# A nanobody against a helical Enterococcus protein

A lone phenylalanine is the only aromatic residue in this helical site on a DUF5082 domain-containing protein from Enterococcus, where it shares the surface with aliphatic, polar and many charged side chains. No binding was measured for this account, and every structure and effect is a prediction.

Target sequence: MSPEEQKKKQRQATEEYEQDKRALQQTQKKMEEEVEHFKKDTEKLMDKVLYLTKNDSWDKRSFYRQMEESQATIQSETRRFTQKIEETQNELRRTYQRNIEKIDQTEGTT

Starting nanobody: EVQLVESGGGVVQPGGSLRLSCVASRIDFRRSVMAWYRQTPGNQRDWLATITMFGNTNYADSVKGRFTVSRDNAKNTVYLQMNSLRPEDTALYYCRDLLDNYWGQGTLVTVSS

Structure prediction before any mutation:
Amino acid sequence: MSPEEQKKKQRQATEEYEQDKRALQQTQKKMEEEVEHFKKDTEKLMDKVLYLTKNDSWDKRSFYRQMEESQATIQSETRRFTQKIEETQNELRRTYQRNIEKIDQTEGTT
Amino acid sequence: EVQLVESGGGVVQPGGSLRLSCVASRIDFRRSVMAWYRQTPGNQRDWLATITMFGNTNYADSVKGRFTVSRDNAKNTVYLQMNSLRPEDTALYYCRDLLDNYWGQGTLVTVSS
Repeated sequence: MSPEEQKKKQRQATEEYEQDKRALQQTQKKMEEEVEHFKKDTEKLMDKVLYLTKNDSWDKRSFYRQMEESQATIQSETRRFTQKIEETQNELRRTYQRNIEKIDQTEGTT
Repeated sequence: EVQLVESGGGVVQPGGSLRLSCVASRIDFRRSVMAWYRQTPGNQRDWLATITMFGNTNYADSVKGRFTVSRDNAKNTVYLQMNSLRPEDTALYYCRDLLDNYWGQGTLVTVSS
């Protein structure tokens, strides 16, 4: 492989890695934003229900429990997805490093 | 089991267009990051485009402006619209689920006069 071909392959590998890394970072950022938006909307809903029913006699425990369970589920699923993104980023980095090493090792063989 | 099935490949003249489809089954497609690659004989697969679950897209310089990736979550399908095709675009085209590292079997595109 000529020096020019080696340099081109290195640029292509770097381009793929940087764009996939950016895609995962954008996904994680937007997921975090959507979870925060959901938390705020849930809080607004809770406040609205409490205000609209302030003169009513009712047991609010089941309502609070369901809201807490919903939020806990979202947080757990978000943590699991974030871990998957981080693991994928680590695998992409390792694959990139192996690809660059292989390209360096094929220097001058054809 | 997970399956990614590409289709839409064929023979087209230079300057022509093709639209590839990749239908995914048994994955959480709504939360996937999907990508397109191509491979010529004797070479490694070349990355072309990536589309995130939120619709953000990234393209390799070699296809930017000519290829467009899109997704339809209702059909569990990712598309690659290829315009202004050139003979050097002749390859086996693959889709990939980046997060779970699944690959399809590929669809052949031949660009020849």

Numbering is sequential along each chain and follows no antibody scheme. In the starting model, the binder's CDR2 laid Met53 against target Thr27, Met31 and Phe81, with Phe54 alongside. From CDR3, Leu98 rested on target Asp20 and Leu24, and Leu99 on Phe81 and Thr88. Binder Arg31 and Asp100 formed salt bridges with target Glu77 and Lys84, respectively.

Each candidate was made from, and compared with, the parent sequence, meaning the best design up to that point. Substitutions were carried forward only where stated.

## Phe54Leu + Tyr59Arg

Computed binding went down sharply with this CDR2 pair. Binder Phe54 had lain against target Lys30, Met31 and Glu34, while Tyr59 only grazed Glu15. The candidate had no reliable docking position, and the blame could not be divided between its substitutions.

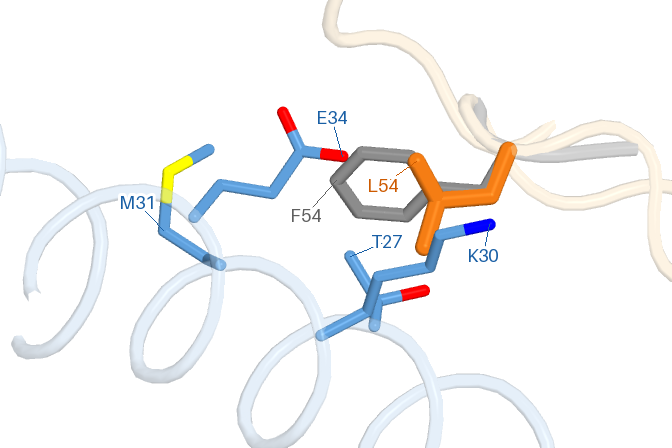
Phe54Leu laid onto the earlier pose near target Lys30, Met31 and Glu34, with the old side chain gray, the new one orange and target residues blue. Only one of the repeated predictions is pictured each time, with dashes for its possible hydrogen bonds; the description keeps to bonds found in a majority of the models.

## Phe54Leu

Alone, Phe54Leu was predicted to impair binding, though less severely than the pair. Again the binder could not be placed with confidence. Leucine is hydrophobic too, but probably could not replace the broad, flat face that the ring offered to target Met31 and its neighbours.

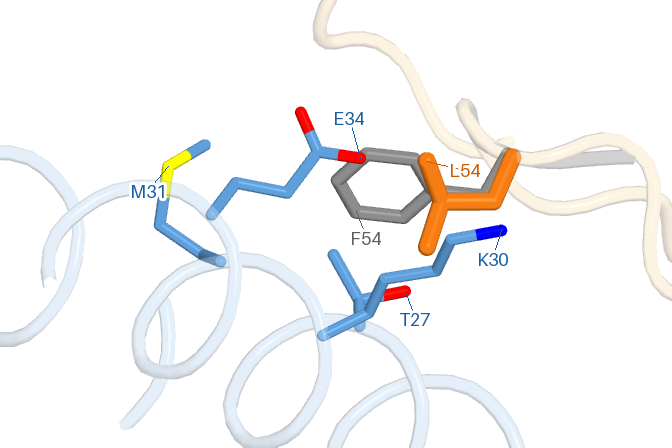
Phe54Leu superimposed on the earlier pose, with target Thr27, Lys30, Met31 and Glu34.

## Thr50Glu

This CDR2 substitution was predicted to be strongly deleterious. Binder Thr50 had sat against target Ala23, and no dependable complex emerged with glutamate. A longer, charged side chain was presumably hard to bury there, particularly a helical turn from target Asp20.

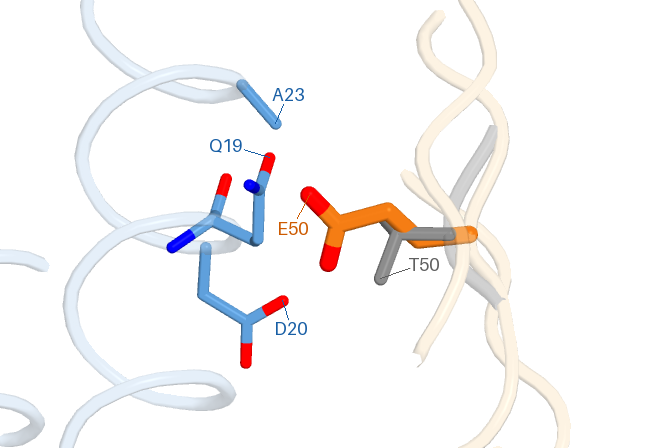
Thr50Glu laid onto the earlier pose beside target Gln19, Asp20 and Ala23.

## Met53Ile + Leu98Phe

The modelled interface improved, and this candidate became the parent sequence. In CDR3, Phe98 kept leucine's contacts with target Asp20 and Leu24 and added Ala23, whose small side chain leaves room for a ring. In CDR2, Ile53 retained Met31 but lost Thr27 and Phe81. The pose shifted, bringing binder Val33 onto Phe81. The phenylalanine looked the likelier source of the gain, although the pair did not establish that.

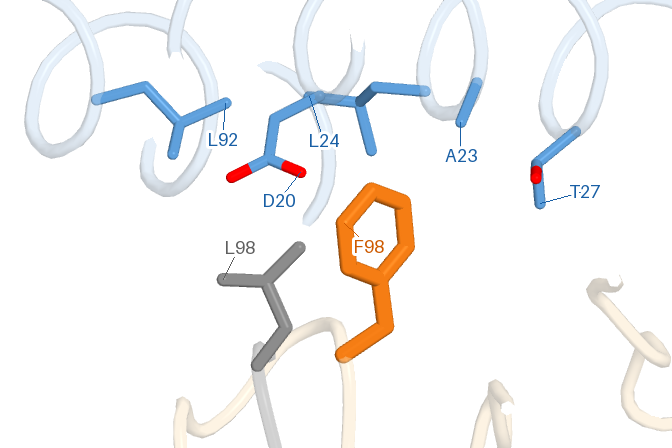
Leu98Phe with target Asp20, Ala23, Leu24, Thr27 and Leu92.

## Asn58Trp + Phe98Ile

Together these were predicted to be very harmful. Binder Asn58, in CDR2, had touched and hydrogen-bonded to target Gln26, while Phe98 covered Asp20, Ala23 and Leu24. With both replaced, the model offered no trustworthy pose, and either change could have been responsible.

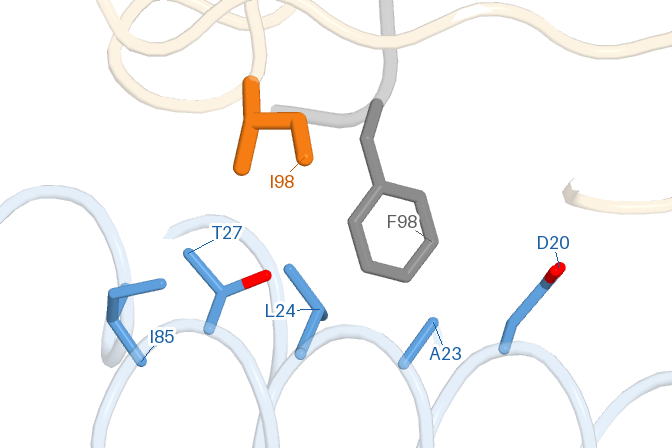
Phe98Ile with target Asp20, Ala23, Leu24, Thr27 and Ile85.

## Asn58Trp + Arg96Lys

Computed binding fell steeply, and the binder's placement became uncertain. Besides removing the asparagine that bonded to target Gln26, this pair altered CDR3 Arg96, the salt-bridge partner of target Asp20. Lysine keeps the charge but lacks arginine's reach and forked hydrogen bonding. Whether that mattered was unclear with the tryptophan also present.

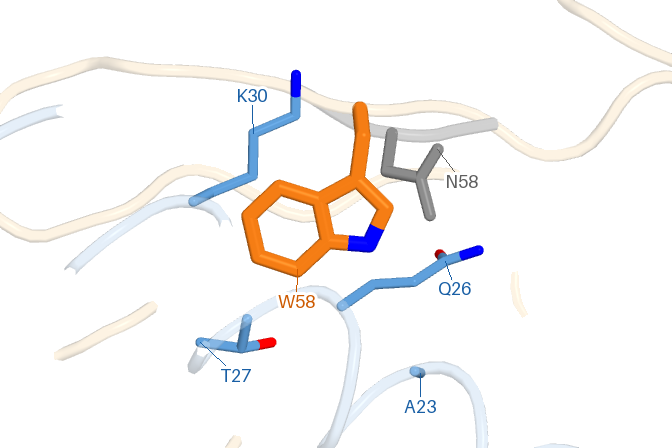
Asn58Trp with target Ala23, Gln26, Thr27 and Lys30.

## Val33Leu + Ile53Phe

A large predicted improvement in binding made this the new parent sequence. In CDR1, Leu33 met target Thr27 and Phe81 as valine had, perhaps filling the space more completely. Phe53 left target Met31 for Phe81, so both new side chains bore on that ring. Framework Gln44 and Arg45 also made new contacts with target Glu16. Neither substitution could be credited separately.

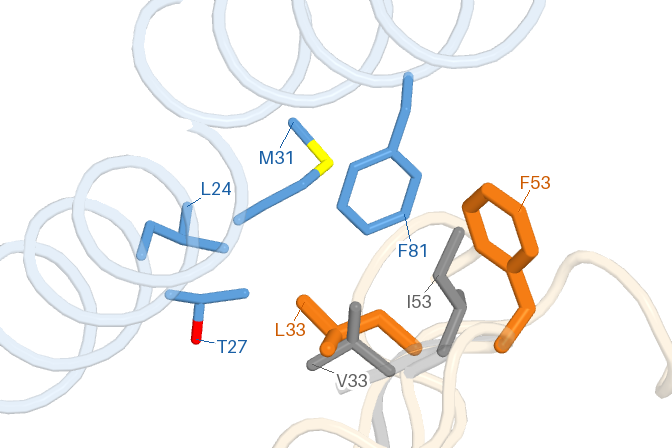
Val33Leu + Ile53Phe with target Leu24, Thr27, Met31 and Phe81.

## Phe53Met

Restoring methionine at binder position 53 was predicted to be beneficial, and it was kept in the parent sequence. Both side chains lay against target Phe81, and binder Leu99 actually lost touch with target Thr88, so the contacts did not explain the gain. A flexible chain may simply have fitted around Phe81 more easily than a rigid ring.

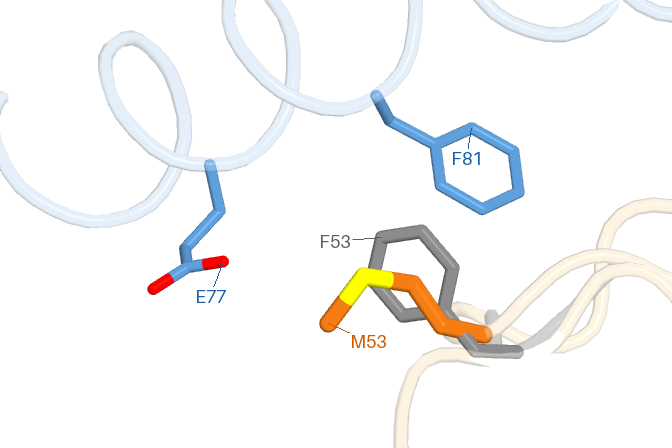
Phe53Met beside target Glu77 and Phe81.

## Phe54Tyr + Asn58Trp

The modelled interface deteriorated badly. By now binder Phe54 lay against target Met31, Glu77 and Thr78, and Asn58 against Gln26 and Lys30. Enlarging both left no convincing pose. Suspicion fell on the tryptophan, which had featured in the earlier collapses at position 58 but always with a partner.

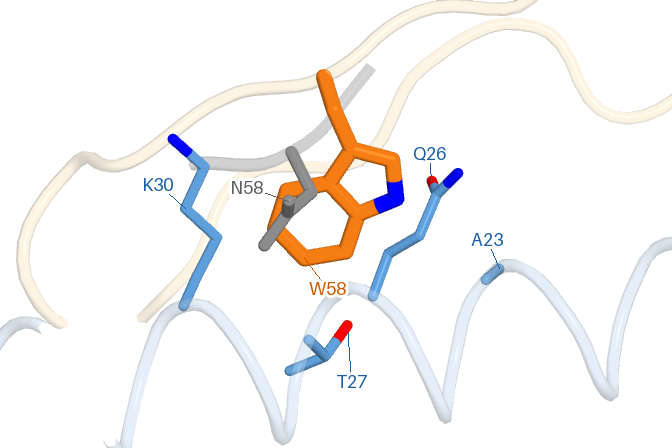
Asn58Trp near target Ala23, Gln26, Thr27 and Lys30.

## Phe54Tyr

By itself, Phe54Tyr was predicted to be neutral, and the parent sequence stayed unchanged. Tyrosine kept target Met31, reached Val35, and hydrogen-bonded to Thr78 and to the backbone of Ile74 and Thr78. Those bonds may only have repaid the cost of taking a hydroxyl out of water. Binder Phe98 also lost contact with target Ala23.

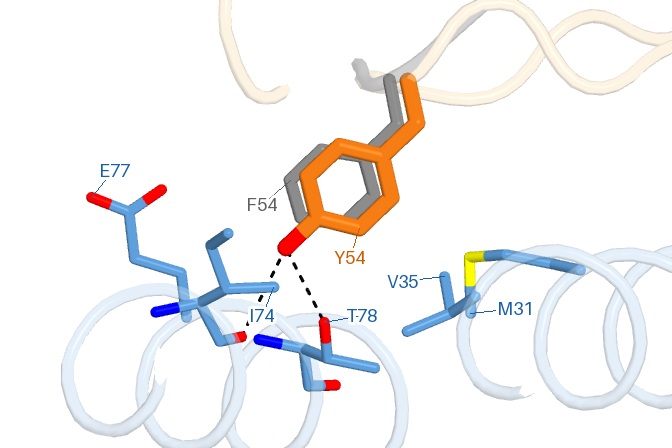
Phe54Tyr among target Met31, Val35, Ile74, Glu77 and Thr78.

## Asn58Trp

The tryptophan alone was predicted to impair binding severely, enough to account for the earlier pairs containing it. No reliable complex formed in the model. Asparagine had fitted against target Gln26 and Lys30, and an indole was probably too bulky for that polar stretch of helix.

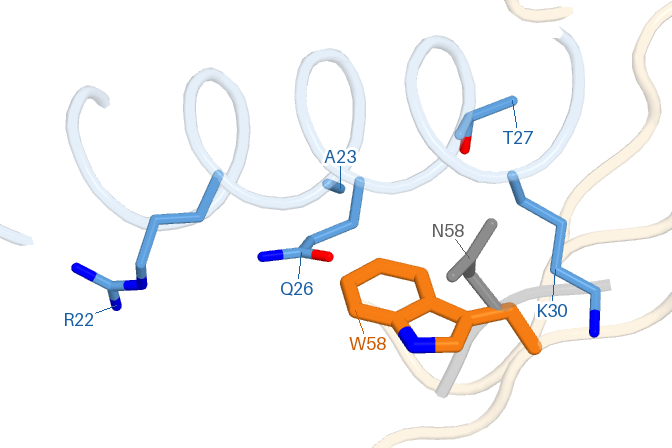
Asn58Trp with target Arg22, Ala23, Gln26, Thr27 and Lys30.

## Phe98Ile

Computed binding dropped heavily with this substitution too, leaving the docking unresolved. Isoleucine probably could not spread across target Asp20, Ala23 and Leu24 as the ring did. Since leucine had supported the starting pose, branching close to the backbone may have mattered as well as size.

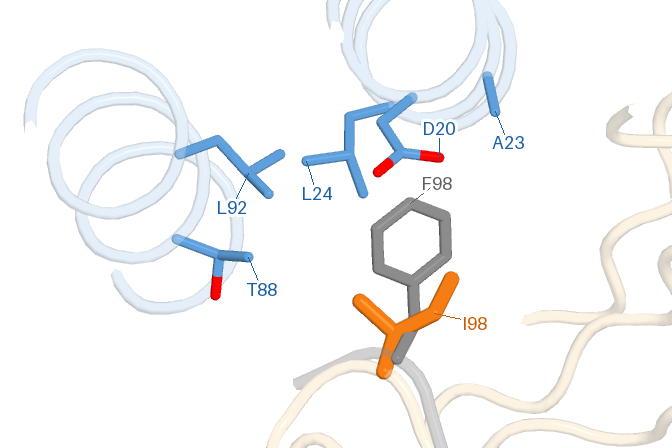
Phe98Ile laid onto the earlier pose near target Asp20, Ala23, Leu24, Thr88 and Leu92.

## Phe54Tyr + Phe98Ile

This combination was predicted to be highly deleterious and gave no credible pose. Tyr54 had been harmless alone, so the loss of binder Phe98 from target Asp20, Ala23 and Leu24 was the likely cause.

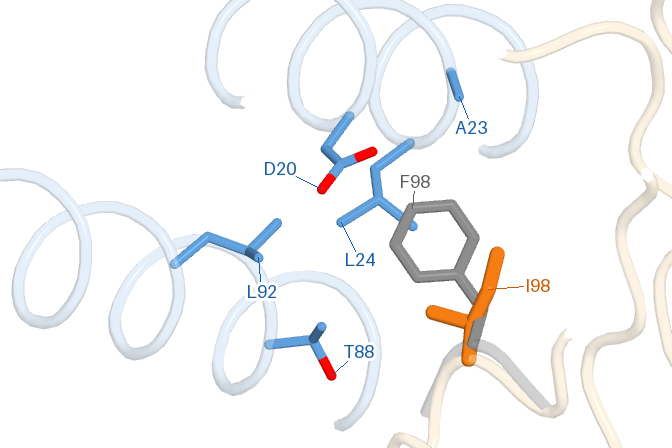
Phe98Ile superimposed on the earlier pose, with target Asp20, Ala23 and Leu24.

## Asn58Trp + Phe98Ile

Tried on the current parent sequence, this pair again made the modelled interface much worse. This time the binder docked elsewhere. Its Trp58 met the target's own Trp58, Phe63 and Gln66 and hydrogen-bonded to Ser62, while its Ile98 touched target Thr53. These contacts more likely reflected displacement from the original site than a useful alternative.

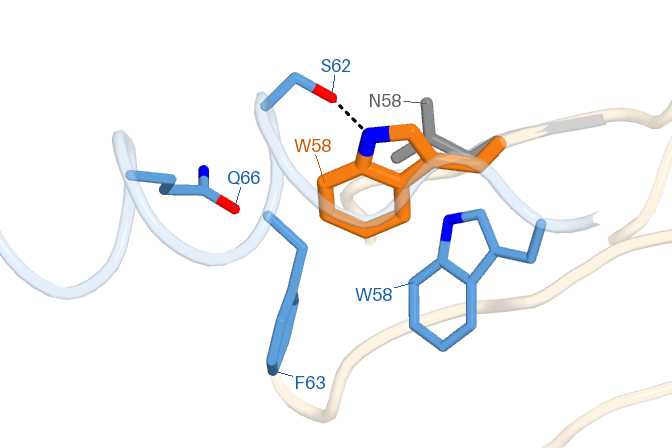
Asn58Trp with the old binder laid onto the new pose, beside target Trp58, Ser62, Phe63 and Gln66.

## Phe98Val

Valine at binder position 98 was predicted to be very harmful, with no well-defined pose. Branched like isoleucine and shorter still, it presumably left the patch at target Asp20, Ala23 and Leu24 poorly covered.

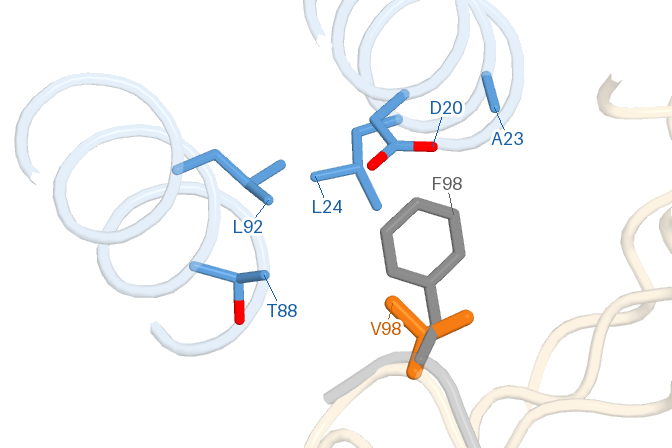
Phe98Val laid onto the earlier pose near target Asp20, Ala23, Leu24, Thr88 and Leu92.

## Asn56Asp

Computed binding hardly moved with this CDR2 substitution, which was not retained. Binder Asn56 had touched target Met31 and hydrogen-bonded to Glu34. Aspartate gave up both interactions and placed a negative charge against Glu34. A regained salt bridge between binder Asp100 and target Lys84 may have compensated.

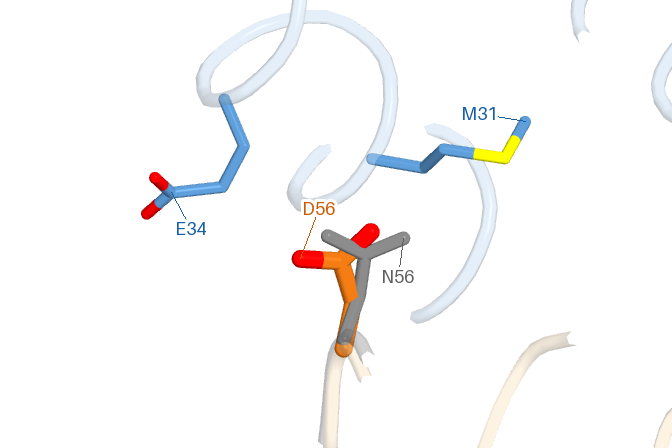
Asn56Asp beside target Met31 and Glu34.

## Met53Ile + Phe98Ile

The modelled interface deteriorated greatly, and the binder had no settled position. The pair removed methionine from target Phe81 and the ring from the patch around Ala23. Ile98 had been enough to do this alone, so little could be learned about Ile53.

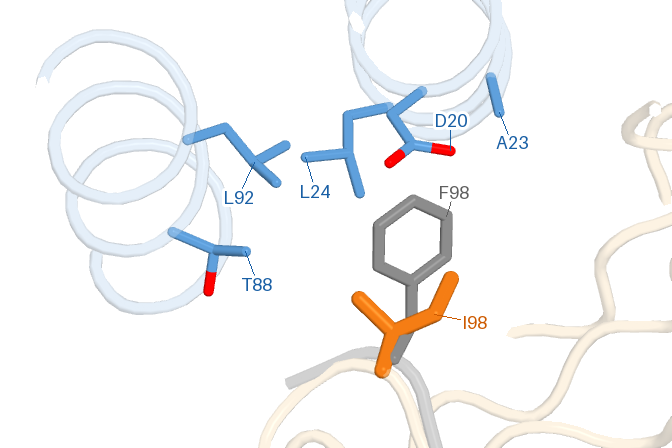
Phe98Ile overlaid on the earlier pose, with target Asp20, Ala23 and Leu24.

## Phe98Leu + Leu99Tyr

This CDR3 pair was predicted to impair binding, though a pose survived. Leu98 only brushed target Leu24 and Thr88. Tyr99 kept Lys84 and gained Thr88 but lost leucine's contacts with Phe81 and Ile85. Binder Leu33 and Met53 also came away from Phe81. Moving the aromatic ring along the loop apparently loosened both hydrophobic patches, although the two effects were not separated.

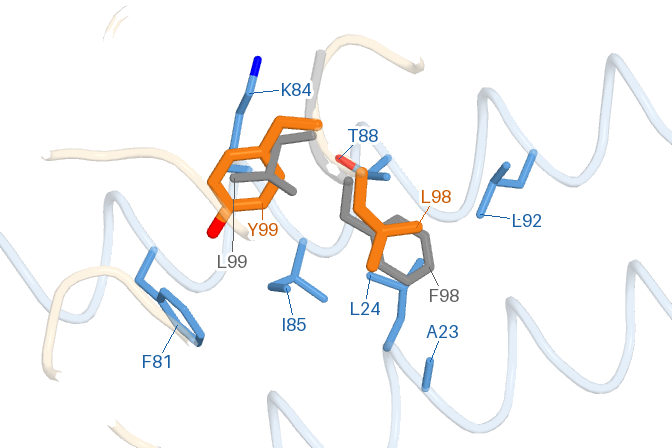
Phe98Leu + Leu99Tyr with target Ala23, Leu24, Phe81, Lys84, Ile85 and Thr88.

## What the target wants from a binder

The best design was the candidate produced by Phe53Met. It differed from the start only by Val33Leu + Leu98Phe, yet its predicted binding was far better and its interface was modelled with confidence.

Final nanobody: EVQLVESGGGVVQPGGSLRLSCVASRIDFRRSLMAWYRQTPGNQRDWLATITMFGNTNYADSVKGRFTVSRDNAKNTVYLQMNSLRPEDTALYYCRDFLDNYWGQGTLVTVSS

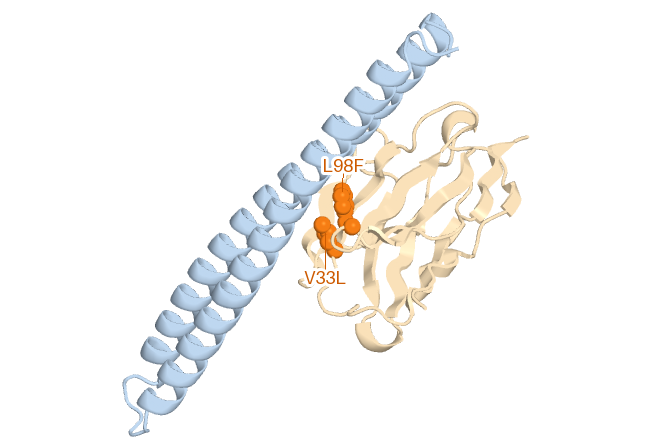
The whole final complex, with the target pale blue, the binder pale orange and side chains that differ from the start as orange spheres.

The predictions favored a hydrophobic cluster around target Phe81, supplied mainly by binder Leu33, Met53 and Leu99, with methionine preferred to phenylalanine at 53. They also favored phenylalanine at binder position 98, across target Asp20, Ala23 and Leu24, and an aromatic ring at 54 against Met31, where phenylalanine and tyrosine served about equally.

Around this core, the models favored keeping compact polar residues: binder Thr50 bonded to target Thr27, and Asn58 lay against Gln26 and Lys30. Position 56 accepted either asparagine or aspartate. Binder Arg31 and Arg96 paired with target Glu77 and Asp20, although neither was tested alone.

The predictions argued most strongly against isoleucine or valine at 98, tryptophan at 58 and glutamate at 50, and less strongly against leucine at 54 or the combination of Leu98 with Tyr99.